The surface this binder covers lies on an HxlR family transcriptional regulator from Paenibacillus. It runs from helices studded with arginine and glutamate across to strands and a loop rich in valine. The binder is an antibody Fv. Nothing here has been made or tested, so every structure and binding outcome is a prediction.

The target sequence: MTTAKSSNNYIPKTPLTIECNVEKTLEVLGGKWAFLVLRELFDGTQRFGALQRKITNVSPRALTSTLRHLEEHGVLERHVFPTVPVTVEYSLTPKGEDLHQILKEMKLWSAKWT

The starting binder: VH: QVQLQESGAEVMKPGASVKISCKATGYEIIQYFMEWVKQRPGHGLEWIGEIDPAEGLTYYNEKFKGKATFTADTSSNTAYMQLSSLTSEDSAVYYCARWSREEAYWGQGTTLTVSS VL: DIELTQSPATLSVTPGDSVSLSCRASQSVSSYLHWYQQKSHESPRLLIKYASESVSGIPSRFSGSGSGTDFTLSINSVETEDFGMYFCQQRYDDTFTFGGGTKLEIK

A model of the two together, with the target as the first chain:
């Protein structure tokens, strides 16, 4: 986990409450841009410039922060190839791929009820 | 073994510029961001900003925009920070650092003294 | 910028005591709060990452807890090599800020 794990009890204003597993998922998906980055990566490996062009209005800093967040949670990997010029690619891990089905179900629910 | 080796201490006059180096061994700098941190004697730590040597992206704490400029030379595996228009408030120890999910590595620090 | 307030500013203890150091954020940083130790004339050393996760090579007497805005570093049975400065850092937003530090000193 590291990305994160186990001892991951959050202590709200009242001590000793235990964070539910859904809240941990929301930490991964939290942030304005995380869903949009994931959506593009479900289509396969992407470079930074491609993500920036595909995600309307994301700044380079916001995209950098979002990619780092997802990488730190083990959802994507950043692959750096020592080509000339250097090539950097982002792709989903197996953990990240598993989010695809979850987000599909959320979309279906939303389509039905909203 | 990862190590970050910074250039030696500097004594500068007000108005000058200085360039501090951070040479990485044990990994390729294109793999991670390199960060820079300021520490004045007896004070806390201030994050100056970071550079992604692979993509050429630089991000600065607003407080240091116009003061600090980051570059990197991938062929020598070395990151640089230039500080311009030096004043006595720039007198500090400056660290380079590399952060990852697993661990953090810090340079030994470069002491900068700005005096007339 | 997210401000981190550490308390107390100085904590004087005898080796063998157990202590807690506080770090409070001006807004939620989720679990993206990290703790560093800095001994005199040394670079900072990462002690605890992501509020409560252990770091390889750090003695188990160091532990962290909290989330959101309130965080604690605990040192169980302080040893003489533990005296020095302790800083928290948030890495939640776009500017990674540090707390002002807590000095742990011998009583």
């Amino acid at each position: 986990m590291t990305t994160a794990k186990s001892s991951n009890n959050y202590i709200p204003k009242t001590p000793l409450t235990i964070e539910c597993n859904v809240e941990k998922t929301l930490e991964v998906l939290g942030g304005k841009w995380a869903f949009l980055v994931l959506r593009e990566l479900f289509d396969g490996t992407q470079r930074f410039g491609a993500l920036q062009r595909k995600i309307t209005n994301v700044s380079p800093r916001a995209l950098t922060s979002t990619l780092r967040h997802l990488e730190e949670h083990g959802v994507l990997e950043r692959h750096v190839f020592p080509t000339v010029p250097v090539t950097v690619e982002y792709s989903l891990t197996p953990k990240g791929e598993d989010l695809h089905q979850i987000l599909k179900e959320m979309k279906l629910w939303s389509a039905k009820w909203t | 073994q990862v190590q970050l080796q910074e250039s030696g201490a500097e004594v500068m006059k007000p108005g000058a510029s200085v360039k501090i180096s951070c040479k990485a061994t044990g990994y390729e700098i294109i793999q991670y961001f390199m960060e820079w941190v300021k520490q004045r004697p007896g004070h806390g730590l201030e994050w100056i900003g970071e550079i992604d040597p692979a993509e050429g992206l630089t991000y600065y704490n607003e407080k240091f925009k116009g003061k600090a400029t980051f570059t990197a030379d991938t062929s020598s595996n070395t990151a640089y920070m230039q500080l311009s228009s030096l004043t006595s408030e720039d007198s500090a120890v400056y660290y380079c650092a590399r952060w990852s999910r697993e661990e953090a590595y810090w340079g030994q620090g470069t002491t900068l003294t700005v005096s007339s | 910028d997210i401000e981190l307030t550490q308390s107390p500013a100085t904590l004087s203890v005898t080796p063998g005591d157990s202590v807690s150091l506080s770090c409070r954020a001006s807004q939620s940083v989720s679990s993206y709060l990290h703790w560093y130790q800095q001994k005199s004339h040394e670079s900072p050393r990462l002690l605890i990452k992501y509020a409560s996760e252990s770091v390889s090579g750090i003695p188990s007497r160091f532990s962290g807890s909290g989330s959101g805005t309130d965080f604690t570093l605990s040192i169980n049975s302080v040893e003489t090599e533990d005296f020095g400065m302790y800083f928290c850092q948030q890495r939640y937003d776009d500017t990674f800020t540090f707390g002002g530090g807590t000095k742990l000193e011998i009583k």

Binder residues carry H: for the heavy chain or L: for the light, numbered sequentially along each; target residues have no prefix. Each step makes replacements in the working design, the best so far.

Problem. Take phenylalanine in place of H:Arg101 and histidine in place of L:Tyr32. Which label fits: beneficial, detrimental or neutral?

Solution. Strongly detrimental to predicted binding. H:Arg101, in CDR-H3, rests against Glu72, while L:Tyr32, in CDR-L1, hydrogen-bonds to His69 and His73. Losing a positive charge beside a glutamate may hurt, but the variant has no reliable pose to check.

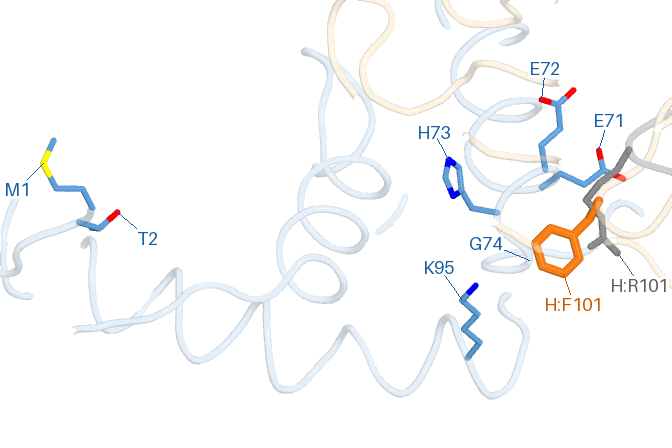
Phenylalanine (orange) in place of H:Arg101 (gray), with target residues including Glu72 and His73 in blue. Here and below, any dashes link polar atoms that lie close in one sampled model; the description keeps to bonds found in a majority of the models.

Problem. With lysine in place of L:Ser30 and tyrosine in place of L:Phe96, is the variant expected to bind worse?

Solution. No, about equally, so neither is kept. Lysine, like serine, only grazes Glu27. In CDR-L3, tyrosine trades packing on Arg68 for a hydrogen bond to it. Contacts elsewhere come and go, perhaps cancelling out.

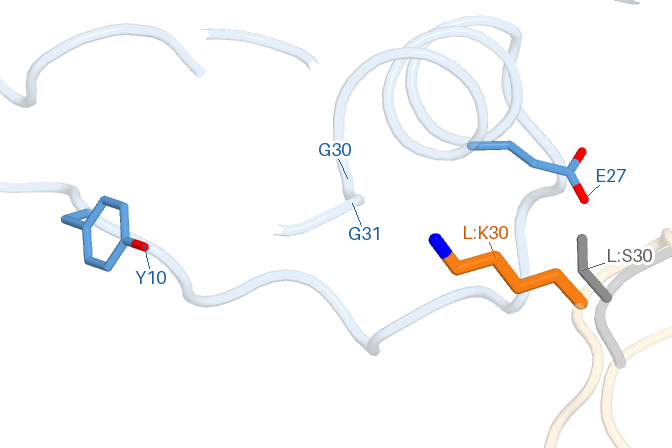
Lysine in place of L:Ser30, with Glu27, Gly30 and Gly31.

Problem. Is a variant with valine in place of H:Glu55 and asparagine in place of L:Asp94 predicted to bind worse than the working design?

Solution. Yes, far worse, with no dependable pose. H:Glu55, in CDR-H2, lies against Phe48 and Val88, and L:Asp94 forms a salt bridge with Arg61. Valine has less reach and asparagine no charge, but their effects cannot be separated.

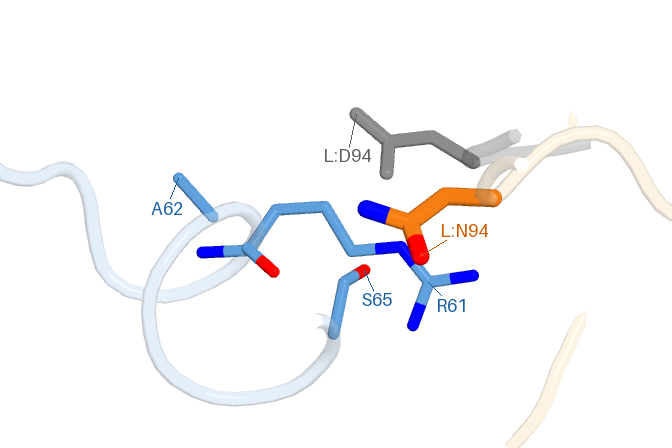
Asparagine in place of L:Asp94, overlaid on the earlier pose with Arg61 and Ser65.

Problem. Is predicted binding lower or higher with tyrosine in place of H:Glu50, arginine in place of L:Ser31 and glutamate in place of L:Asp94?

Solution. Much lower, and the pose is uncertain. H:Glu50 forms salt bridges with Arg61 and Arg68, which neutral tyrosine cannot do. That is a plausible cause, though the longer side chains near Glu27 and Arg61 may contribute.

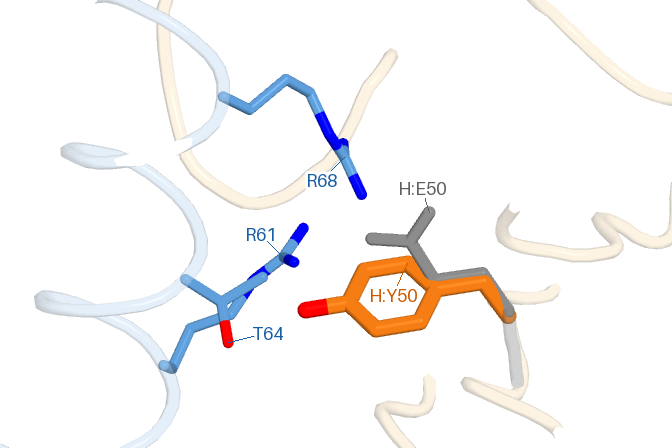
Tyrosine in place of H:Glu50, overlaid on the earlier pose with Arg61 and Arg68.

Problem. Choose a label for serine in place of H:Phe33 and glycine in place of H:Glu103: beneficial, detrimental or neutral?

Solution. Beneficial, by prediction, and both enter the working design. In CDR-H1, serine gives up the ring's packing on Thr64 and merely brushes Arg68. Position H:103 has no lasting target contact before or after. The contacts do not explain this gain.

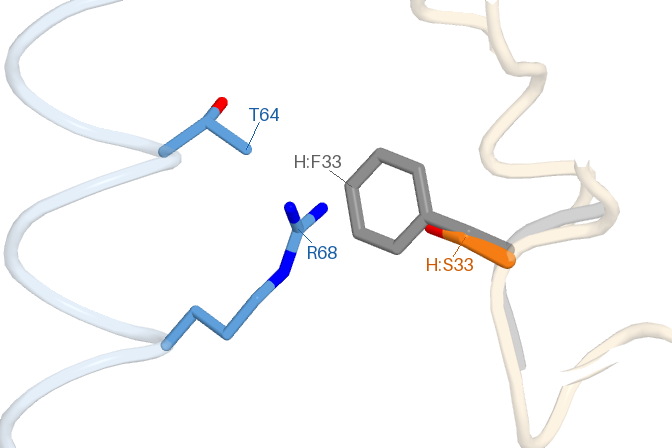
Serine in place of H:Phe33, with Thr64 and Arg68.

Problem. With glutamine in place of H:Glu50, histidine in place of L:Ser30 and methionine in place of L:Tyr32, should we expect worse binding?

Solution. Yes, far worse in the prediction, which settles on no pose. Glutamine cannot keep the salt bridge to Arg68, again suggesting that charge matters at H:50. The light-chain replacements also put hydrogen bonds to Glu27 and His73 at risk.

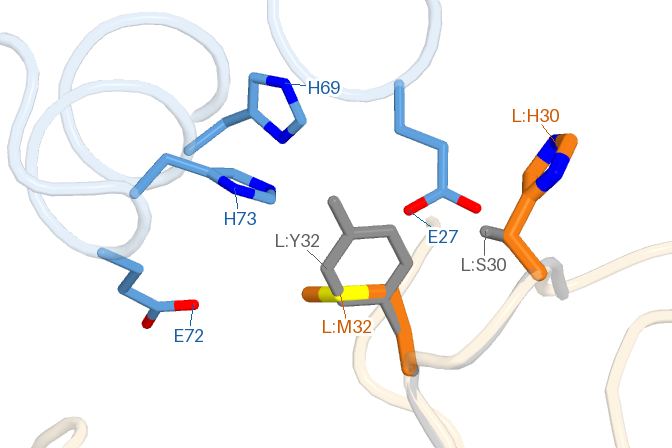
Methionine at L:32 and histidine at L:30, overlaid on the earlier pose with Glu27, His69 and His73.

Problem. Take methionine in place of H:Leu57, tyrosine in place of H:Arg101 and isoleucine in place of L:Asp94. Is modelled binding worse than the working design's?

Solution. Yes, much worse. The outgoing residues touch Phe48, Glu72 and Arg61 respectively, and H:Arg101 also hydrogen-bonds to the Glu72 backbone. A ring at H:101 again accompanies a loss, but the new contacts are unknown.

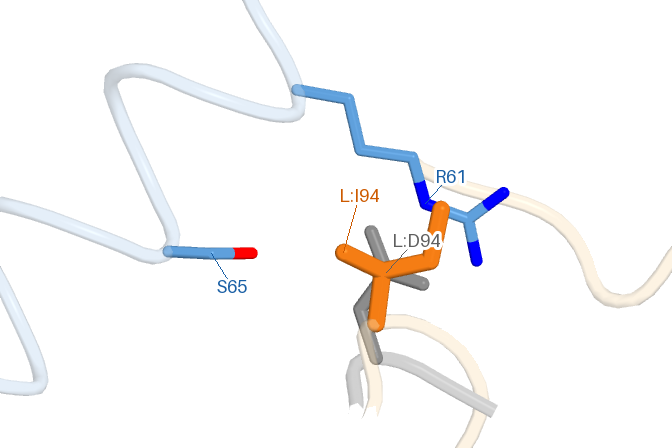
Isoleucine in place of L:Asp94, overlaid on the earlier pose with Arg61 and Ser65.

Problem. Is computed binding lower or higher with aspartate in place of H:Ser33 and glutamate in place of H:Arg101?

Solution. Far lower, with no trustworthy pose. Reversing the charge at H:101 would set an acid beside Glu72, where repulsion is likely. Aspartate near Arg68 looks attractive on paper, yet it could share the blame.

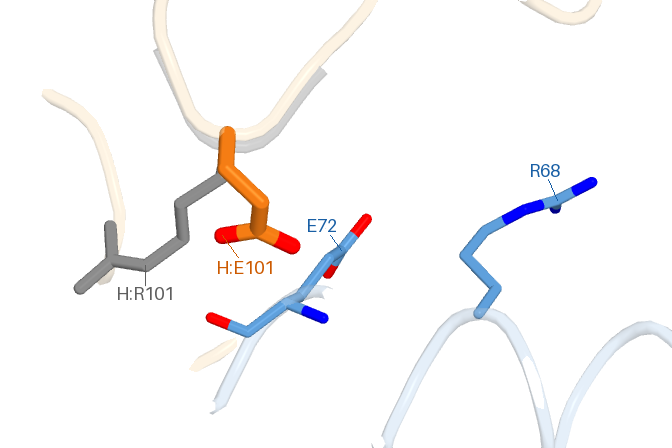
Glutamate in place of H:Arg101, overlaid on the earlier pose with Arg68 and Glu72.

Problem. Consider phenylalanine in place of H:Ser33, leucine in place of H:Glu55 and phenylalanine in place of L:Asp94. Beneficial, detrimental or neutral?

Solution. Beneficial to predicted binding, and all three carry forward. H:Phe33 regains Thr64. H:Leu55 gives up a hydrogen bond to Tyr90 but offers Phe48 and Val88 a nonpolar partner. L:Phe94 loses the Arg61 salt bridge, keeps its backbone hydrogen bond, and spreads over Arg61, Ala62 and Ser65. Better packing may outweigh the polar losses, though no single replacement can claim the gain.

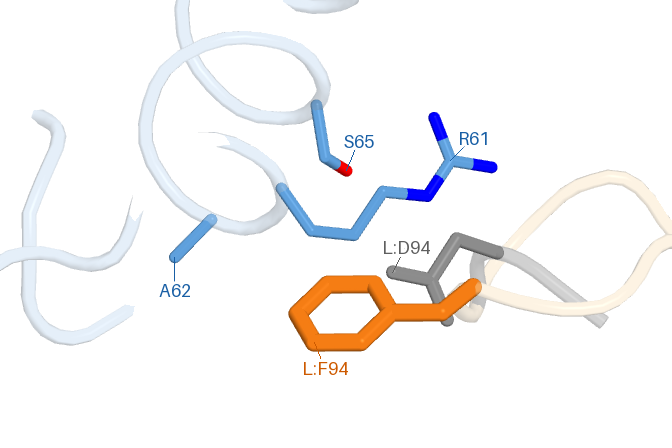
Phenylalanine in place of L:Asp94, with Arg61, Ala62 and Ser65.

Problem. With methionine in place of H:Gln31, aspartate in place of H:Phe33 and serine in place of L:Tyr32, is the variant expected to bind worse?

Solution. Yes, far worse, and it cannot be placed reliably. The rings against Thr64 and His69 both go, while H:Gln31's hydrogen bond to Arg78 uses backbone and could survive. Aspartate at H:33 is a recurring suspect, without proof.

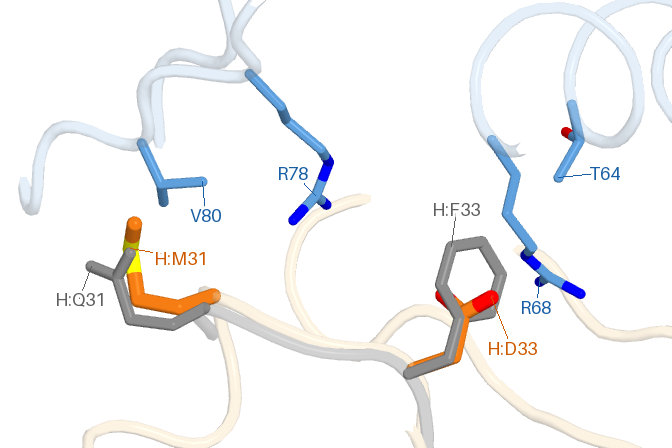
Methionine at H:31 and aspartate at H:33, overlaid on the earlier pose with Thr64 and Arg78.

Problem. Take tyrosine in place of L:Ser31, serine in place of L:Asp93 and aspartate in place of L:Phe94. Is predicted binding worse than the working design's?

Solution. No, it is equivalent, and none is kept. L:Tyr31 leans on Glu27 instead of hydrogen-bonding to it, and L:93 stays out of steady contact. L:Asp94 covers less of the helix but hydrogen-bonds to Ser65, so this position seems to accept either chemistry.

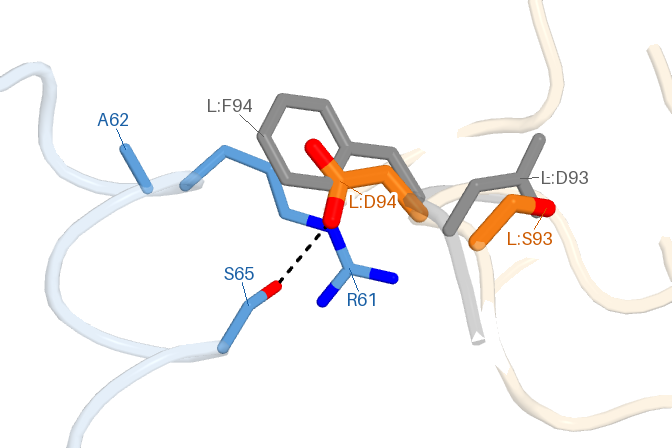
Aspartate at L:94 and serine at L:93, with Arg61, Ala62 and Ser65.

Problem. Is modelled binding lower or higher with valine in place of H:Ile30, tryptophan in place of H:Phe33 and histidine in place of H:Tyr59?

Solution. Much lower, with the pose in doubt. H:Ile30 nestles against Val80, Pro82 and Val86. H:Tyr59 covers Pro60, Arg61 and Thr64, hydrogen-bonding to Thr64 and the Pro60 backbone. The smaller replacements may fall short, and tryptophan may crowd Thr64.

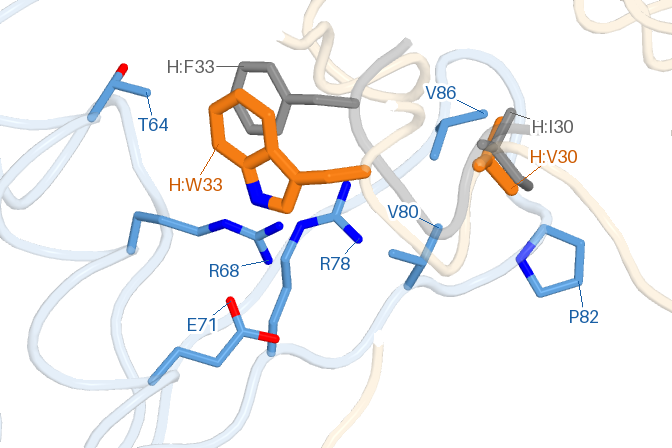
Valine at H:30 and tryptophan at H:33, with Thr64, Val80, Pro82 and Val86.

Problem. Which label suits glutamate in place of H:Ala54, alanine in place of H:Leu57 and valine in place of L:Tyr50: beneficial, detrimental or neutral?

Solution. Severely detrimental in the prediction, which yields no clear pose. Glutamate would bring bulk and charge where alanine skims Val80, Val86 and Val88. Alanine at H:57 probably misses Phe48, and valine in CDR-L2 lacks tyrosine's hydroxyl for bonding to Glu72.

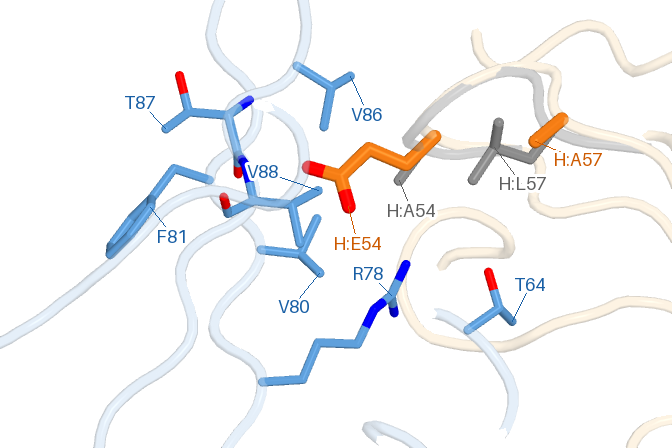
Glutamate at H:54 and alanine at H:57, overlaid on the earlier pose with Val80, Val86 and Val88.

Problem. With proline in place of H:Glu28 and glutamine in place of L:Thr95, is the variant predicted to bind worse?

Solution. No, about equally, and the working design stands. Neither original residue holds the target, nor does proline, and glutamine only just reaches Arg61. H:Glu50 loses its salt bridge to Arg61 at no evident net cost.

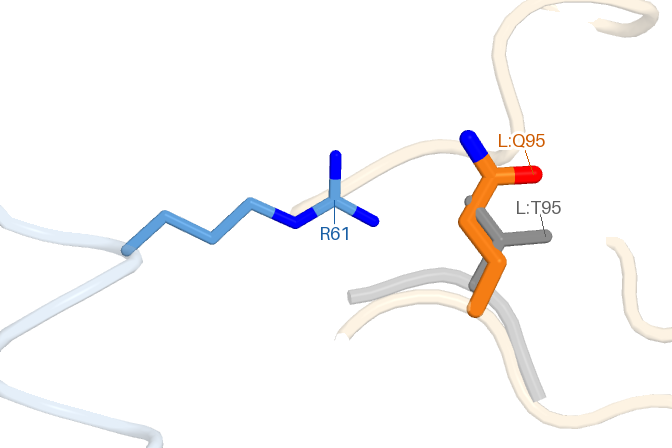
Glutamine in place of L:Thr95, with Arg61.

Problem. Take tryptophan in place of H:Phe33, valine in place of H:Leu57 and asparagine in place of L:Ser30. Is computed binding worse than the working design's?

Solution. Yes, far worse, without a convincing pose. Packing on Thr64 and Phe48 and a hydrogen bond to Glu27 are all at stake. Enlarging H:33 and shortening H:57 each echo an earlier loss, making both plausible causes.

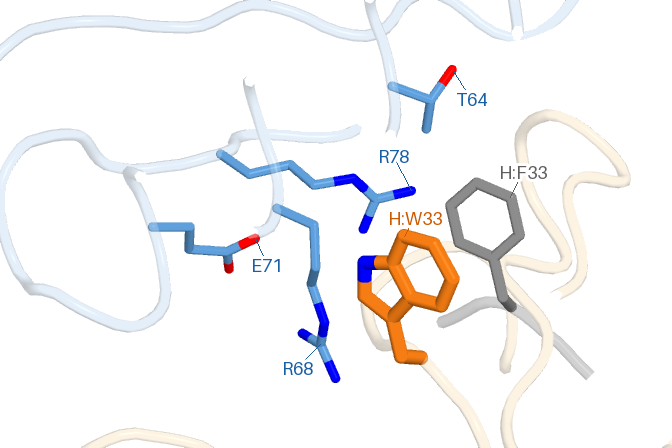
Tryptophan in place of H:Phe33, with Thr64, Arg68, Glu71 and Arg78.

Problem. Is predicted binding lower or higher with proline in place of H:Ala54, phenylalanine in place of H:Leu55 and proline in place of L:Phe94?

Solution. Far lower, and the arrangement is unresolved. Proline restricts a loop and has no backbone NH, which may cost L:94 its hydrogen bond to Arg61. The CDR-H2 replacements could also spoil the fit against Phe48 and Val88.

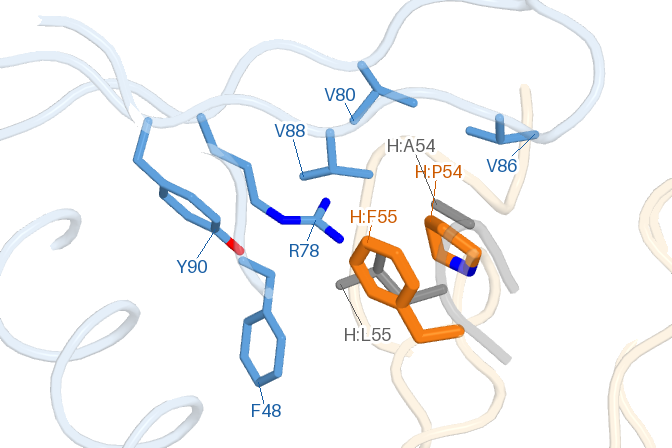
Phenylalanine at H:55 and proline at H:54, with Phe48, Val88 and Tyr90.

Problem. Consider proline in place of H:Glu28, phenylalanine in place of H:Trp99 and serine in place of L:Tyr32. Beneficial, detrimental or neutral?

Solution. Beneficial to modelled binding, and all three join the working design. H:Trp99's hydrogen bond to Glu72 disappears, as do L:Tyr32's contacts with His69 and His73, and no new residue steadily touches the target. The contacts leave the gain unexplained. Notice that L:Ser32 also appears in an earlier losing step: a group's outcome need not apply to each member.

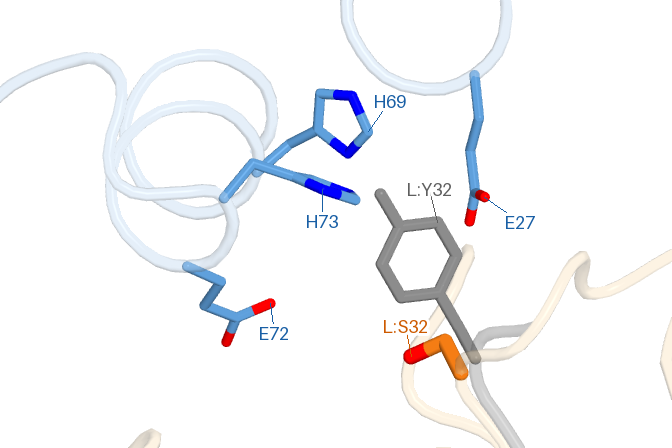
Serine in place of L:Tyr32, with His69, Glu72 and His73.

Problem. With arginine in place of H:Ile30, leucine in place of H:Asp52 and lysine in place of L:Phe94, is the variant expected to bind worse?

Solution. Yes, far worse, and no firm pose emerges. Leucine cannot keep H:Asp52's salt bridge to Arg78. Arginine would put charge on the nonpolar patch around Val80, and lysine may repel Arg61.

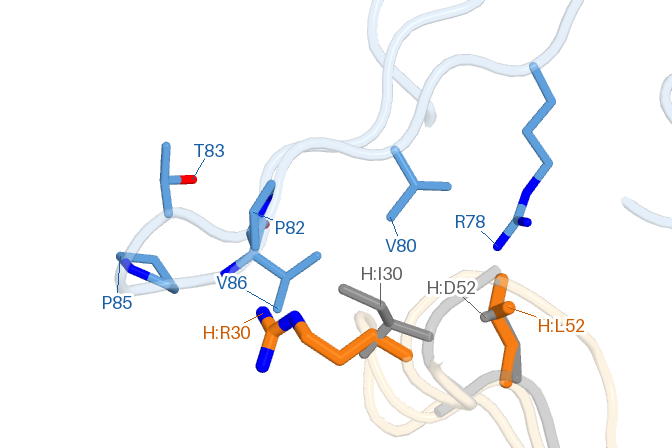
Arginine at H:30 and leucine at H:52, overlaid on the earlier pose with Arg78, Val80 and Pro82.

The best design overall carries H:Pro28, H:Leu55, H:Phe99, H:Gly103, L:Ser32 and L:Phe94. It is predicted to bind far better than the start, with a confidently modelled interface.

Its sequence: VH: QVQLQESGAEVMKPGASVKISCKATGYPIIQYFMEWVKQRPGHGLEWIGEIDPALGLTYYNEKFKGKATFTADTSSNTAYMQLSSLTSEDSAVYYCARFSREGAYWGQGTTLTVSS VL: DIELTQSPATLSVTPGDSVSLSCRASQSVSSSLHWYQQKSHESPRLLIKYASESVSGIPSRFSGSGSGTDFTLSINSVETEDFGMYFCQQRYDFTFTFGGGTKLEIK

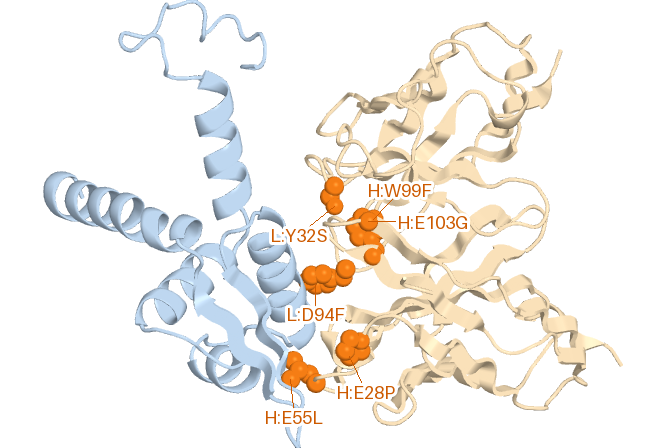
The final complex, target pale blue and binder pale orange, with side chains that differ from the start as orange spheres.

So what does this target want? Replacements always come in groups here, so each preference is an inference. The predictions favor acids at H:50 and H:52, facing Arg61, Arg68 and Arg78, and aliphatic side chains on the nonpolar surface: isoleucine at H:30 against Val80, Pro82 and Val86, and leucines at H:55 and H:57 against Phe48. Along the helix they favor the rings of H:Phe33, H:Tyr59, L:Phe94 and L:Phe96, with H:Arg101 and L:Tyr50 meeting Glu72. Aspartate at L:94 and tyrosine at L:96 appear acceptable, and contact with His69 and His73 seems dispensable.

The predictions argue against neutralizing H:50 or H:52, replacing H:Arg101, shortening H:30 or H:57, putting tryptophan or aspartate at H:33, and putting proline or lysine at L:94.